Researcher: The target is a restriction endonuclease domain-containing protein from Halochromatium sp., with this sequence: MLSDLDGDLGSVLQERFALLNQRHSFKPGDLVCWKPGLKNRRVPAYGNPAVVLEVLEAPITDGETESGSTYFREPLSLVLGLFWDREPGRGDFVAFHFDGRRFEPFEPERA

The starting design is a 90-residue minibinder: SSEREKLVAELLKLMEKKGGNKKGALKVFEFIIKVAKEEGEYELARDLYSQYLNVKKAKNKAELKIIFNVAKGLVESIKVLRRMIKVLAQ

Predicted complex (target, then binder):
């Protein structure tokens, strides 16, 4: 039995749904990061910025027939550039495809 | 680990050998994505699929090399690494 996640599980689920549906308009060059609790890929880490390389007007899906699973139906609408944070290749600038609904603007601190 | 590092290096060597051009690189990714799915590593398979899409847009061997380096770093399981090596060595 799951314990509360600082409140009831139902409220947390509703909060995540609302956050997922809060859409942002992104353009190439924008800095973005994961929305709280909506990270579903290994990179970038929470709190690490990525830069929008491309916004895909026709989101890409991993064809349901190839996997046969609804797990692969997530629409990939955003191409992000990020710094690879693992060995080997730490610091390489790499590109990955993501569901743009899971991202929010990243606001860098003032210098 | 030392064992993981050796397997990652061998995987990269095979990817470069079999994927020396775009057509070969696409096949390499098809094989390793299939392995990831068969092992139940669906997040890995999705990350590898993203790199497969990058292969489609790659313009030269240098870009392919970057894509292969990212892909090898995505695989953390020694079991999965061994299976990918086996499939690519055939």
């Amino acid at each position: 039995m799951l314990s509360d996640l600082d409140g009831d599980l139902g409220s947390v689920l509703q909060e995540r749904f609302a956050l997922l549906n809060q859409r942002h308009s992104f353009k190439p060059g924008d800095l973005v990061c994961w929305k709280p609790g909506l990270k579903n890929r290994r990179v970038p880490a929470y709190g690490n910025p990525a830069v929008v390389l491309e916004v895909l007007e026709a989101p890409i899906t991993d064809g349901e027939t190839e996997s046969g699973s609804t797990y692969f139906r997530e629409p990939l609408s955003l191409v992000l550039g990020l710094f690879w944070d693992r060995e080997p290749g730490r610091g390489d600038f790499v590109a990955f495809h993501f569901d743009g609904r899971r991202f929010e603007p990243f606001e860098p601190e003032r210098a | 680990s030392s064992e993981r590092e050796k397997l990652v290096a061998e995987l990269l060597k095979l990817m470069e050998k079999k994927g020396g051009n775009k057509k070969g690189a696409l096949k390499v990714f098809e094989f390793i994505i299939k392995v990831a799915k068969e092992e139940g590593e669906y997040e890995l398979a999705r990350d590898l699929y993203s790199q497969y899409l990058n292969v489609k847009k790659a313009k030269n061997k240098a870009e392919l090399k970057i894509i292969f380096n990212v892909a090898k770093g995505l695989v953390e399981s020694i079991k999965v690494l061994r299976r990918m090596i086996k499939v690519l060595a055939q």

Where does it sit?

Modeller: Mainly through its third and fourth helices, it meets the target's strand residues V94 to H97, helical Y71 and F72, and loops bearing R41, R42, I60 and D62. All structures and binding effects here are model predictions, not experimental findings. Each trial mutates the best binder so far, the template.

Researcher: Take L53F/N54S. In the third helix, L53 rests against target I60 and H97, and N54 hydrogen-bonds to the backbone of target A95.

Modeller: The predicted loss is large, with no reliable pose. The ring may crowd its site, or serine may fall short of the backbone; the pair cannot separate these.

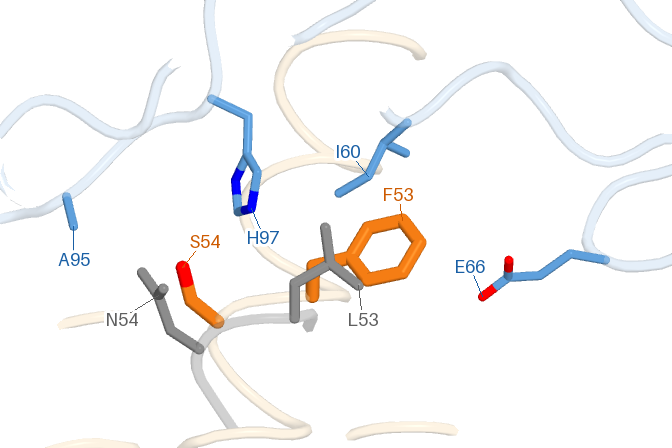
L53F/N54S near target I60, A95 and H97, with old side chains gray, new ones orange and target residues blue. Dashes in these pictures mark polar contacts in a single prediction; only those that persist from model to model count as bonds in the text.

Researcher: E76D shortens a loop residue that leans on target R42 and forms salt bridges with it and R86.

Modeller: The prediction is essentially unchanged, so the template stays. Aspartate loses the packing but keeps both bridges, suggesting that charge matters more than length here.

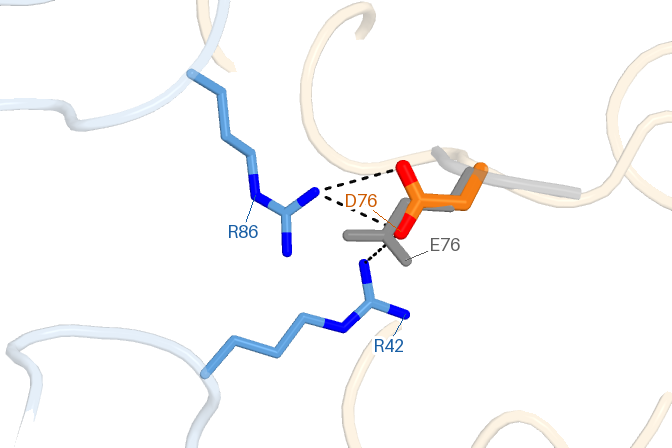
E76D with target R42 and R86.

Researcher: What about L53I, at the contact with target I60 and H97?

Modeller: It is computed to be neutral and is not kept. Isoleucine, similarly sized and nonpolar, touches both partners, although binder A45 loses contact with target F72.

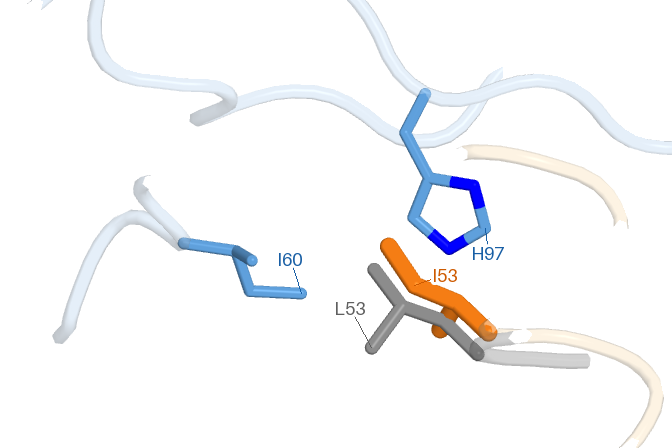
L53I with target I60 and H97.

Researcher: In Y42F/K57G, the tyrosine lies against target Y71 and F72, and the lysine pairs with target E54.

Modeller: Together they give a predicted loss. F42 retains only Y71, and glycine has no lasting contact. Reduced packing, the missing salt bridge or a floppier helix could each contribute.

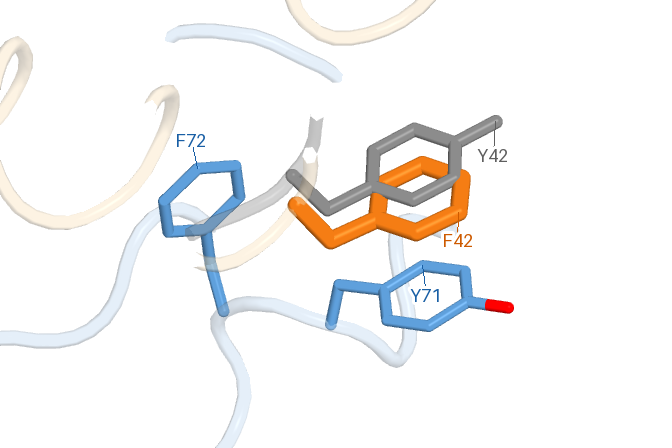
Y42F with target Y71 and F72.

Researcher: D47V replaces a third-helix aspartate that bridges to target R41 and touches F96.

Modeller: That is computed to be strongly unfavorable, and the binder has no dependable placement. Valine cannot balance the arginine's charge, which probably outweighs any nonpolar contact it offers.

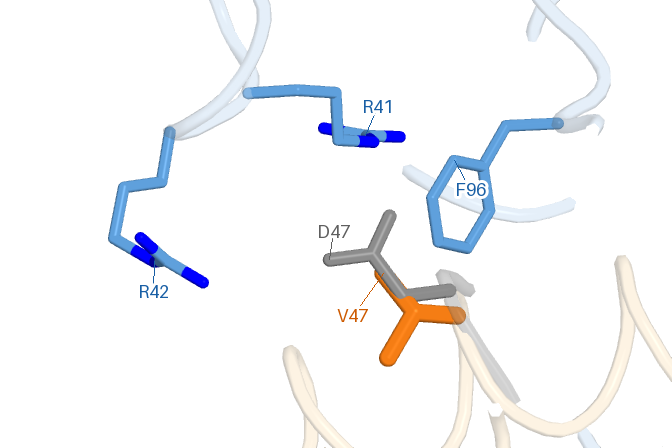
D47V with target R41, R42 and F96.

Researcher: And L74E? This fourth-helix leucine sits on target W84 and F96, and makes a backbone hydrogen bond with R42.

Modeller: A large predicted loss follows, again without a trustworthy pose. Burying a carboxylate against two aromatic side chains likely costs too much in lost hydration.

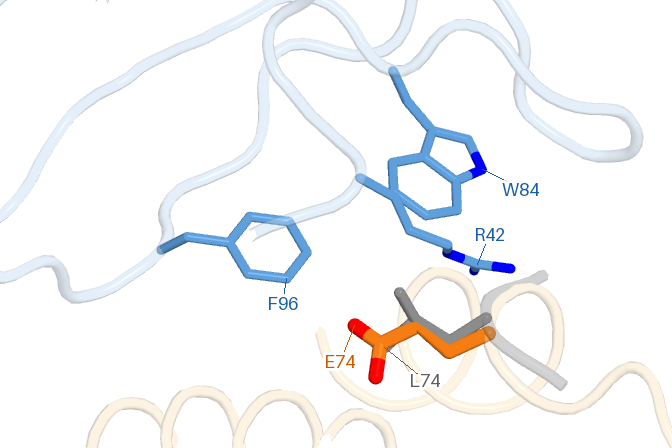
L74E with target R42, W84 and F96.

Researcher: L53I/L74M changes both leucines, one on target I60 and H97, the other on W84 and F96.

Modeller: The combination is computed to be unfavorable. Both positions keep their partners, but binder S50 leaves target H97 and hydrogen-bonds to R41. Since L53I alone is neutral, methionine is the likelier cause, perhaps by shifting how the binder sits.

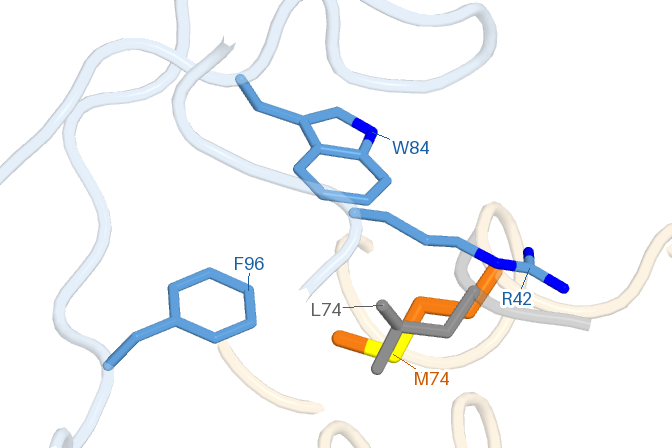
L74M with target R42, W84 and F96.

Researcher: Consider Q51I/L53F. Q51 hydrogen-bonds to the backbone of target A95, while L53 meets I60 and H97.

Modeller: Predicted binding falls sharply, and no pose is convincing. Isoleucine's side chain cannot hydrogen-bond. L53F now appears in two heavy losses, which makes its bulk suspect, but it is never tested alone.

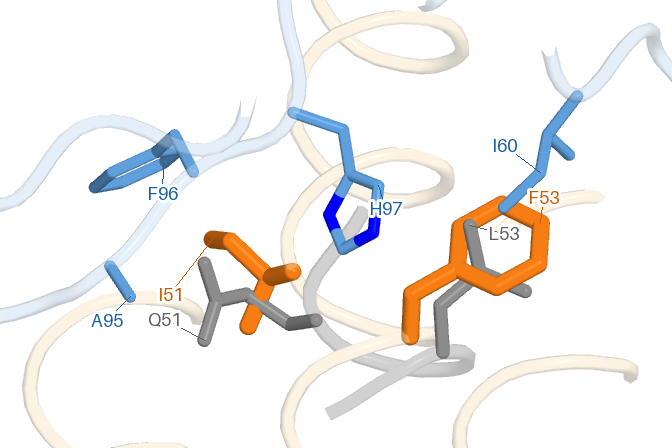
Q51I/L53F with target I60, A95, F96 and H97.

Researcher: Y49F removes the hydroxyl from a third-helix ring that touches target D62.

Modeller: This brings a predicted gain and becomes the template. F49 contacts target I60, T61 and L76 as well as D62. Without a polar tip to satisfy, the ring presumably settles more easily against the isoleucine and leucine.

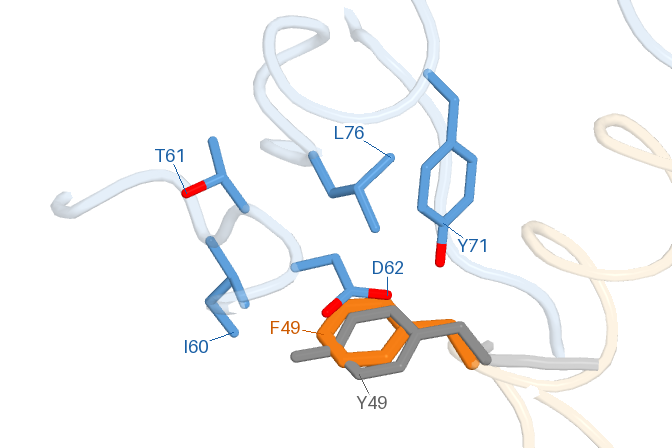
Y49F with target I60, T61, D62, Y71 and L76.

Researcher: How does R46W fare? The arginine, also in the third helix, lies against target R41 and Y71, hydrogen-bonds to Y71's backbone and bridges to E74.

Modeller: It gives a predicted loss. Tryptophan touches target R41, Y71, F72, E74 and L76, but gives up the hydrogen bond and salt bridge. Its large, rigid ring may fit too awkwardly to compensate.

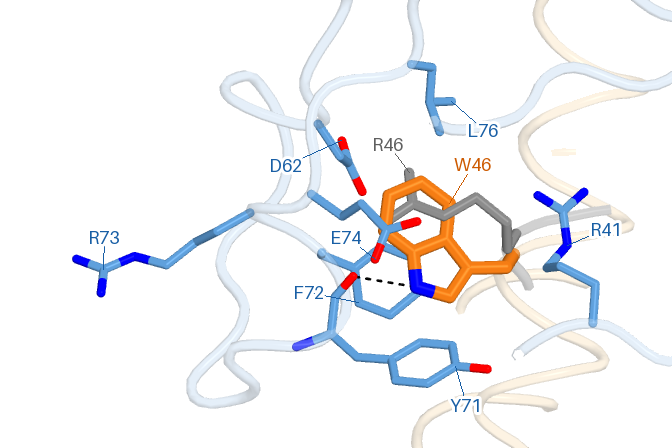
R46W among target R41, Y71, F72, E74 and L76.

Researcher: K57R swaps the positive group that pairs with target E54.

Modeller: The swap is computed to be unfavorable, though that bridge survives. Elsewhere, binder R46 trades its bridge to target E74 for a backbone hydrogen bond, and binder E43 and V70 gain contacts with target N40 and W84, respectively. These shifts offer no clear explanation.

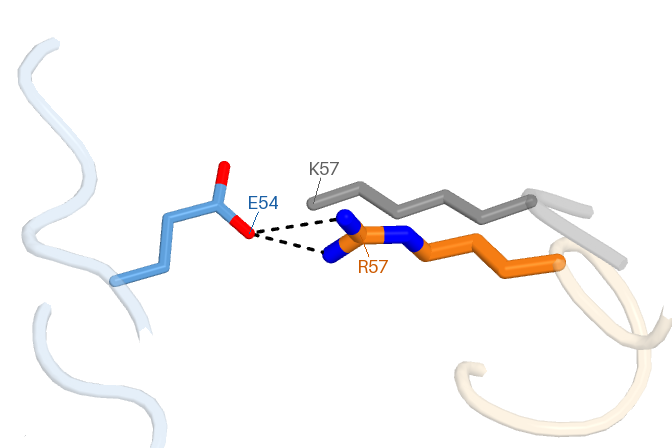
K57R with target E54.

Researcher: In F49R/N60D, the ring lies on target I60, T61, D62 and L76, while binder N60, in a loop, has no stable contact.

Modeller: The result is a large predicted loss. R49 only hydrogen-bonds to the backbone of target T61, and D60 stays unengaged. Losing the ring's packing is the likely cause, although N60D may contribute.

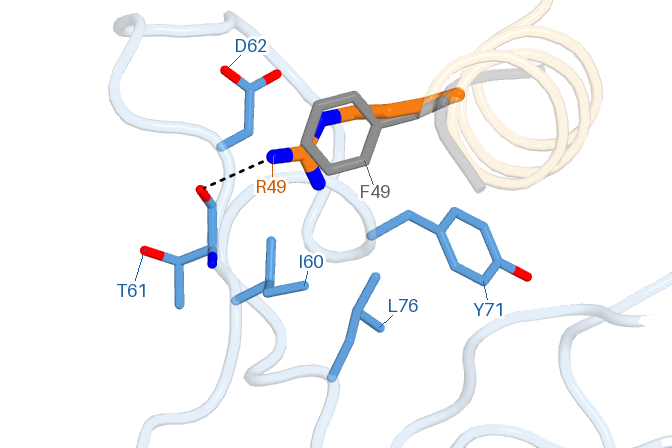
F49R with target I60, T61, D62, Y71 and L76.

Researcher: What of M15A/I33V? M15, in the first helix, has no steady partner on the target; I33, in the second, just grazes target D62.

Modeller: The pair is computed to be favorable and joins Y49F in the template. Neither position changes its contacts, but binder N69 now meets target P88, and binder V70 meets W84. Smaller side chains may let the helices settle differently, though neither mutation can be credited alone.

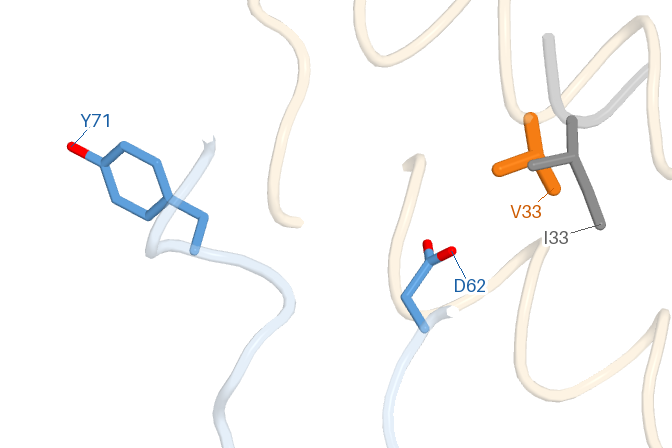
I33V with target D62 and Y71.

Researcher: Now R46L. In this template, the arginine rests against target R41 and F72.

Modeller: There is a predicted gain, and the mutation is carried forward. Leucine touches target R41, E74 and L76. Arginine's polar bonds are already absent in this template, so a compact nonpolar residue may fit at little cost while removing a positive charge beside R41. Tryptophan faced a different template, so size may not be the whole difference.

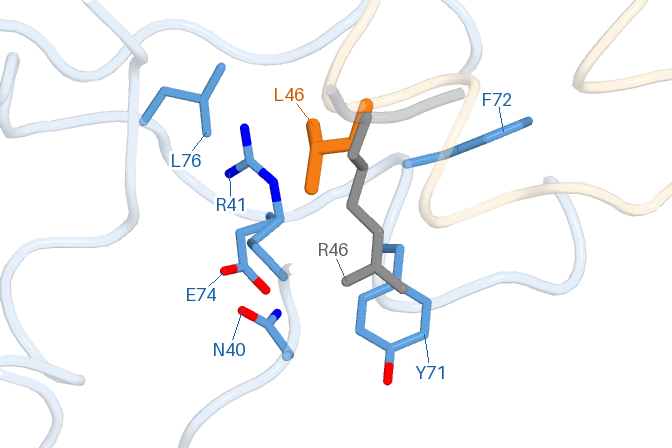
R46L among target R41, F72, E74 and L76.

Researcher: L74Q puts an amide where leucine contacts target W84 and F96.

Modeller: That produces a predicted loss. Glutamine keeps both partners and makes a backbone hydrogen bond with target R42, while binder D47 gains a bridge to R42. However, the N69 contact with target P88 and the V70 contact with W84 disappear. With glutamate and methionine also faring worse, this patch seems to prefer leucine's shape and nonpolar character.

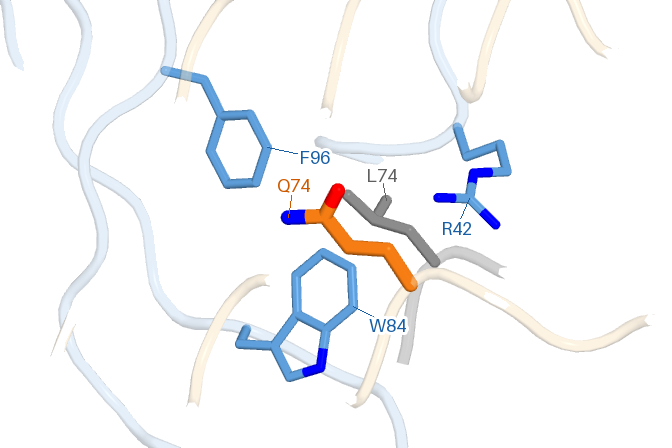
L74Q with target R42, W84 and F96.

Researcher: R4Y/I78P alters the first and fifth helices, where neither residue consistently touches the target.

Modeller: It is computed to be highly unfavorable, leaving no credible pose. Direct contacts do not explain this. Proline may disrupt the fifth helix, but the tyrosine's effect is not isolated.

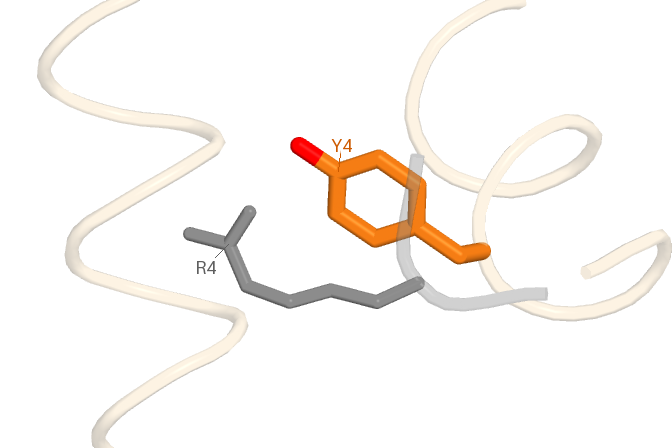
R4Y laid onto the template's pose, with no target residue close enough to draw.

Researcher: Which design is best overall?

Modeller: The one carrying M15A/I33V/R46L/Y49F, with a confidently modelled interface and a large predicted gain over the start: SSEREKLVAELLKLAEKKGGNKKGALKVFEFIVKVAKEEGEYELALDLFSQYLNVKKAKNKAELKIIFNVAKGLVESIKVLRRMIKVLAQ

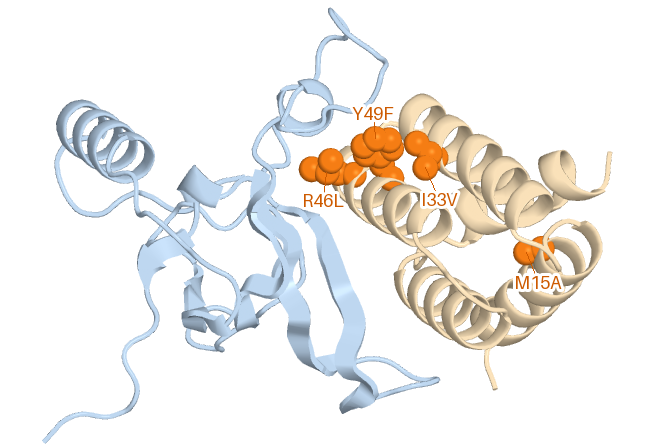
The final complex, with the target pale blue, the binder pale orange and the changed side chains as orange spheres.

Researcher: What does this target want from a binder?

Modeller: The predictions favor well-fitted nonpolar side chains: phenylalanine at binder position 49 against target I60 and L76, leucine at 46 beside R41 and L76, leucine or isoleucine at 53 against I60 and H97, and leucine at 74 on W84 and F96.

Around these, they favor binder D47 opposite target R41, lysine at 57 opposite E54, and an acidic residue at 76 near R86. The best design also keeps hydrogen bonds from binder S50 to target H97 and from Q51 and N54 to the backbone of A95, though none is tested alone.

They argue against polar residues at binder position 74, valine at 47 and tryptophan at 46. Less certainly, because these come in pairs, they discourage methionine at 74, arginine at 49, phenylalanine at 53 and proline at 78.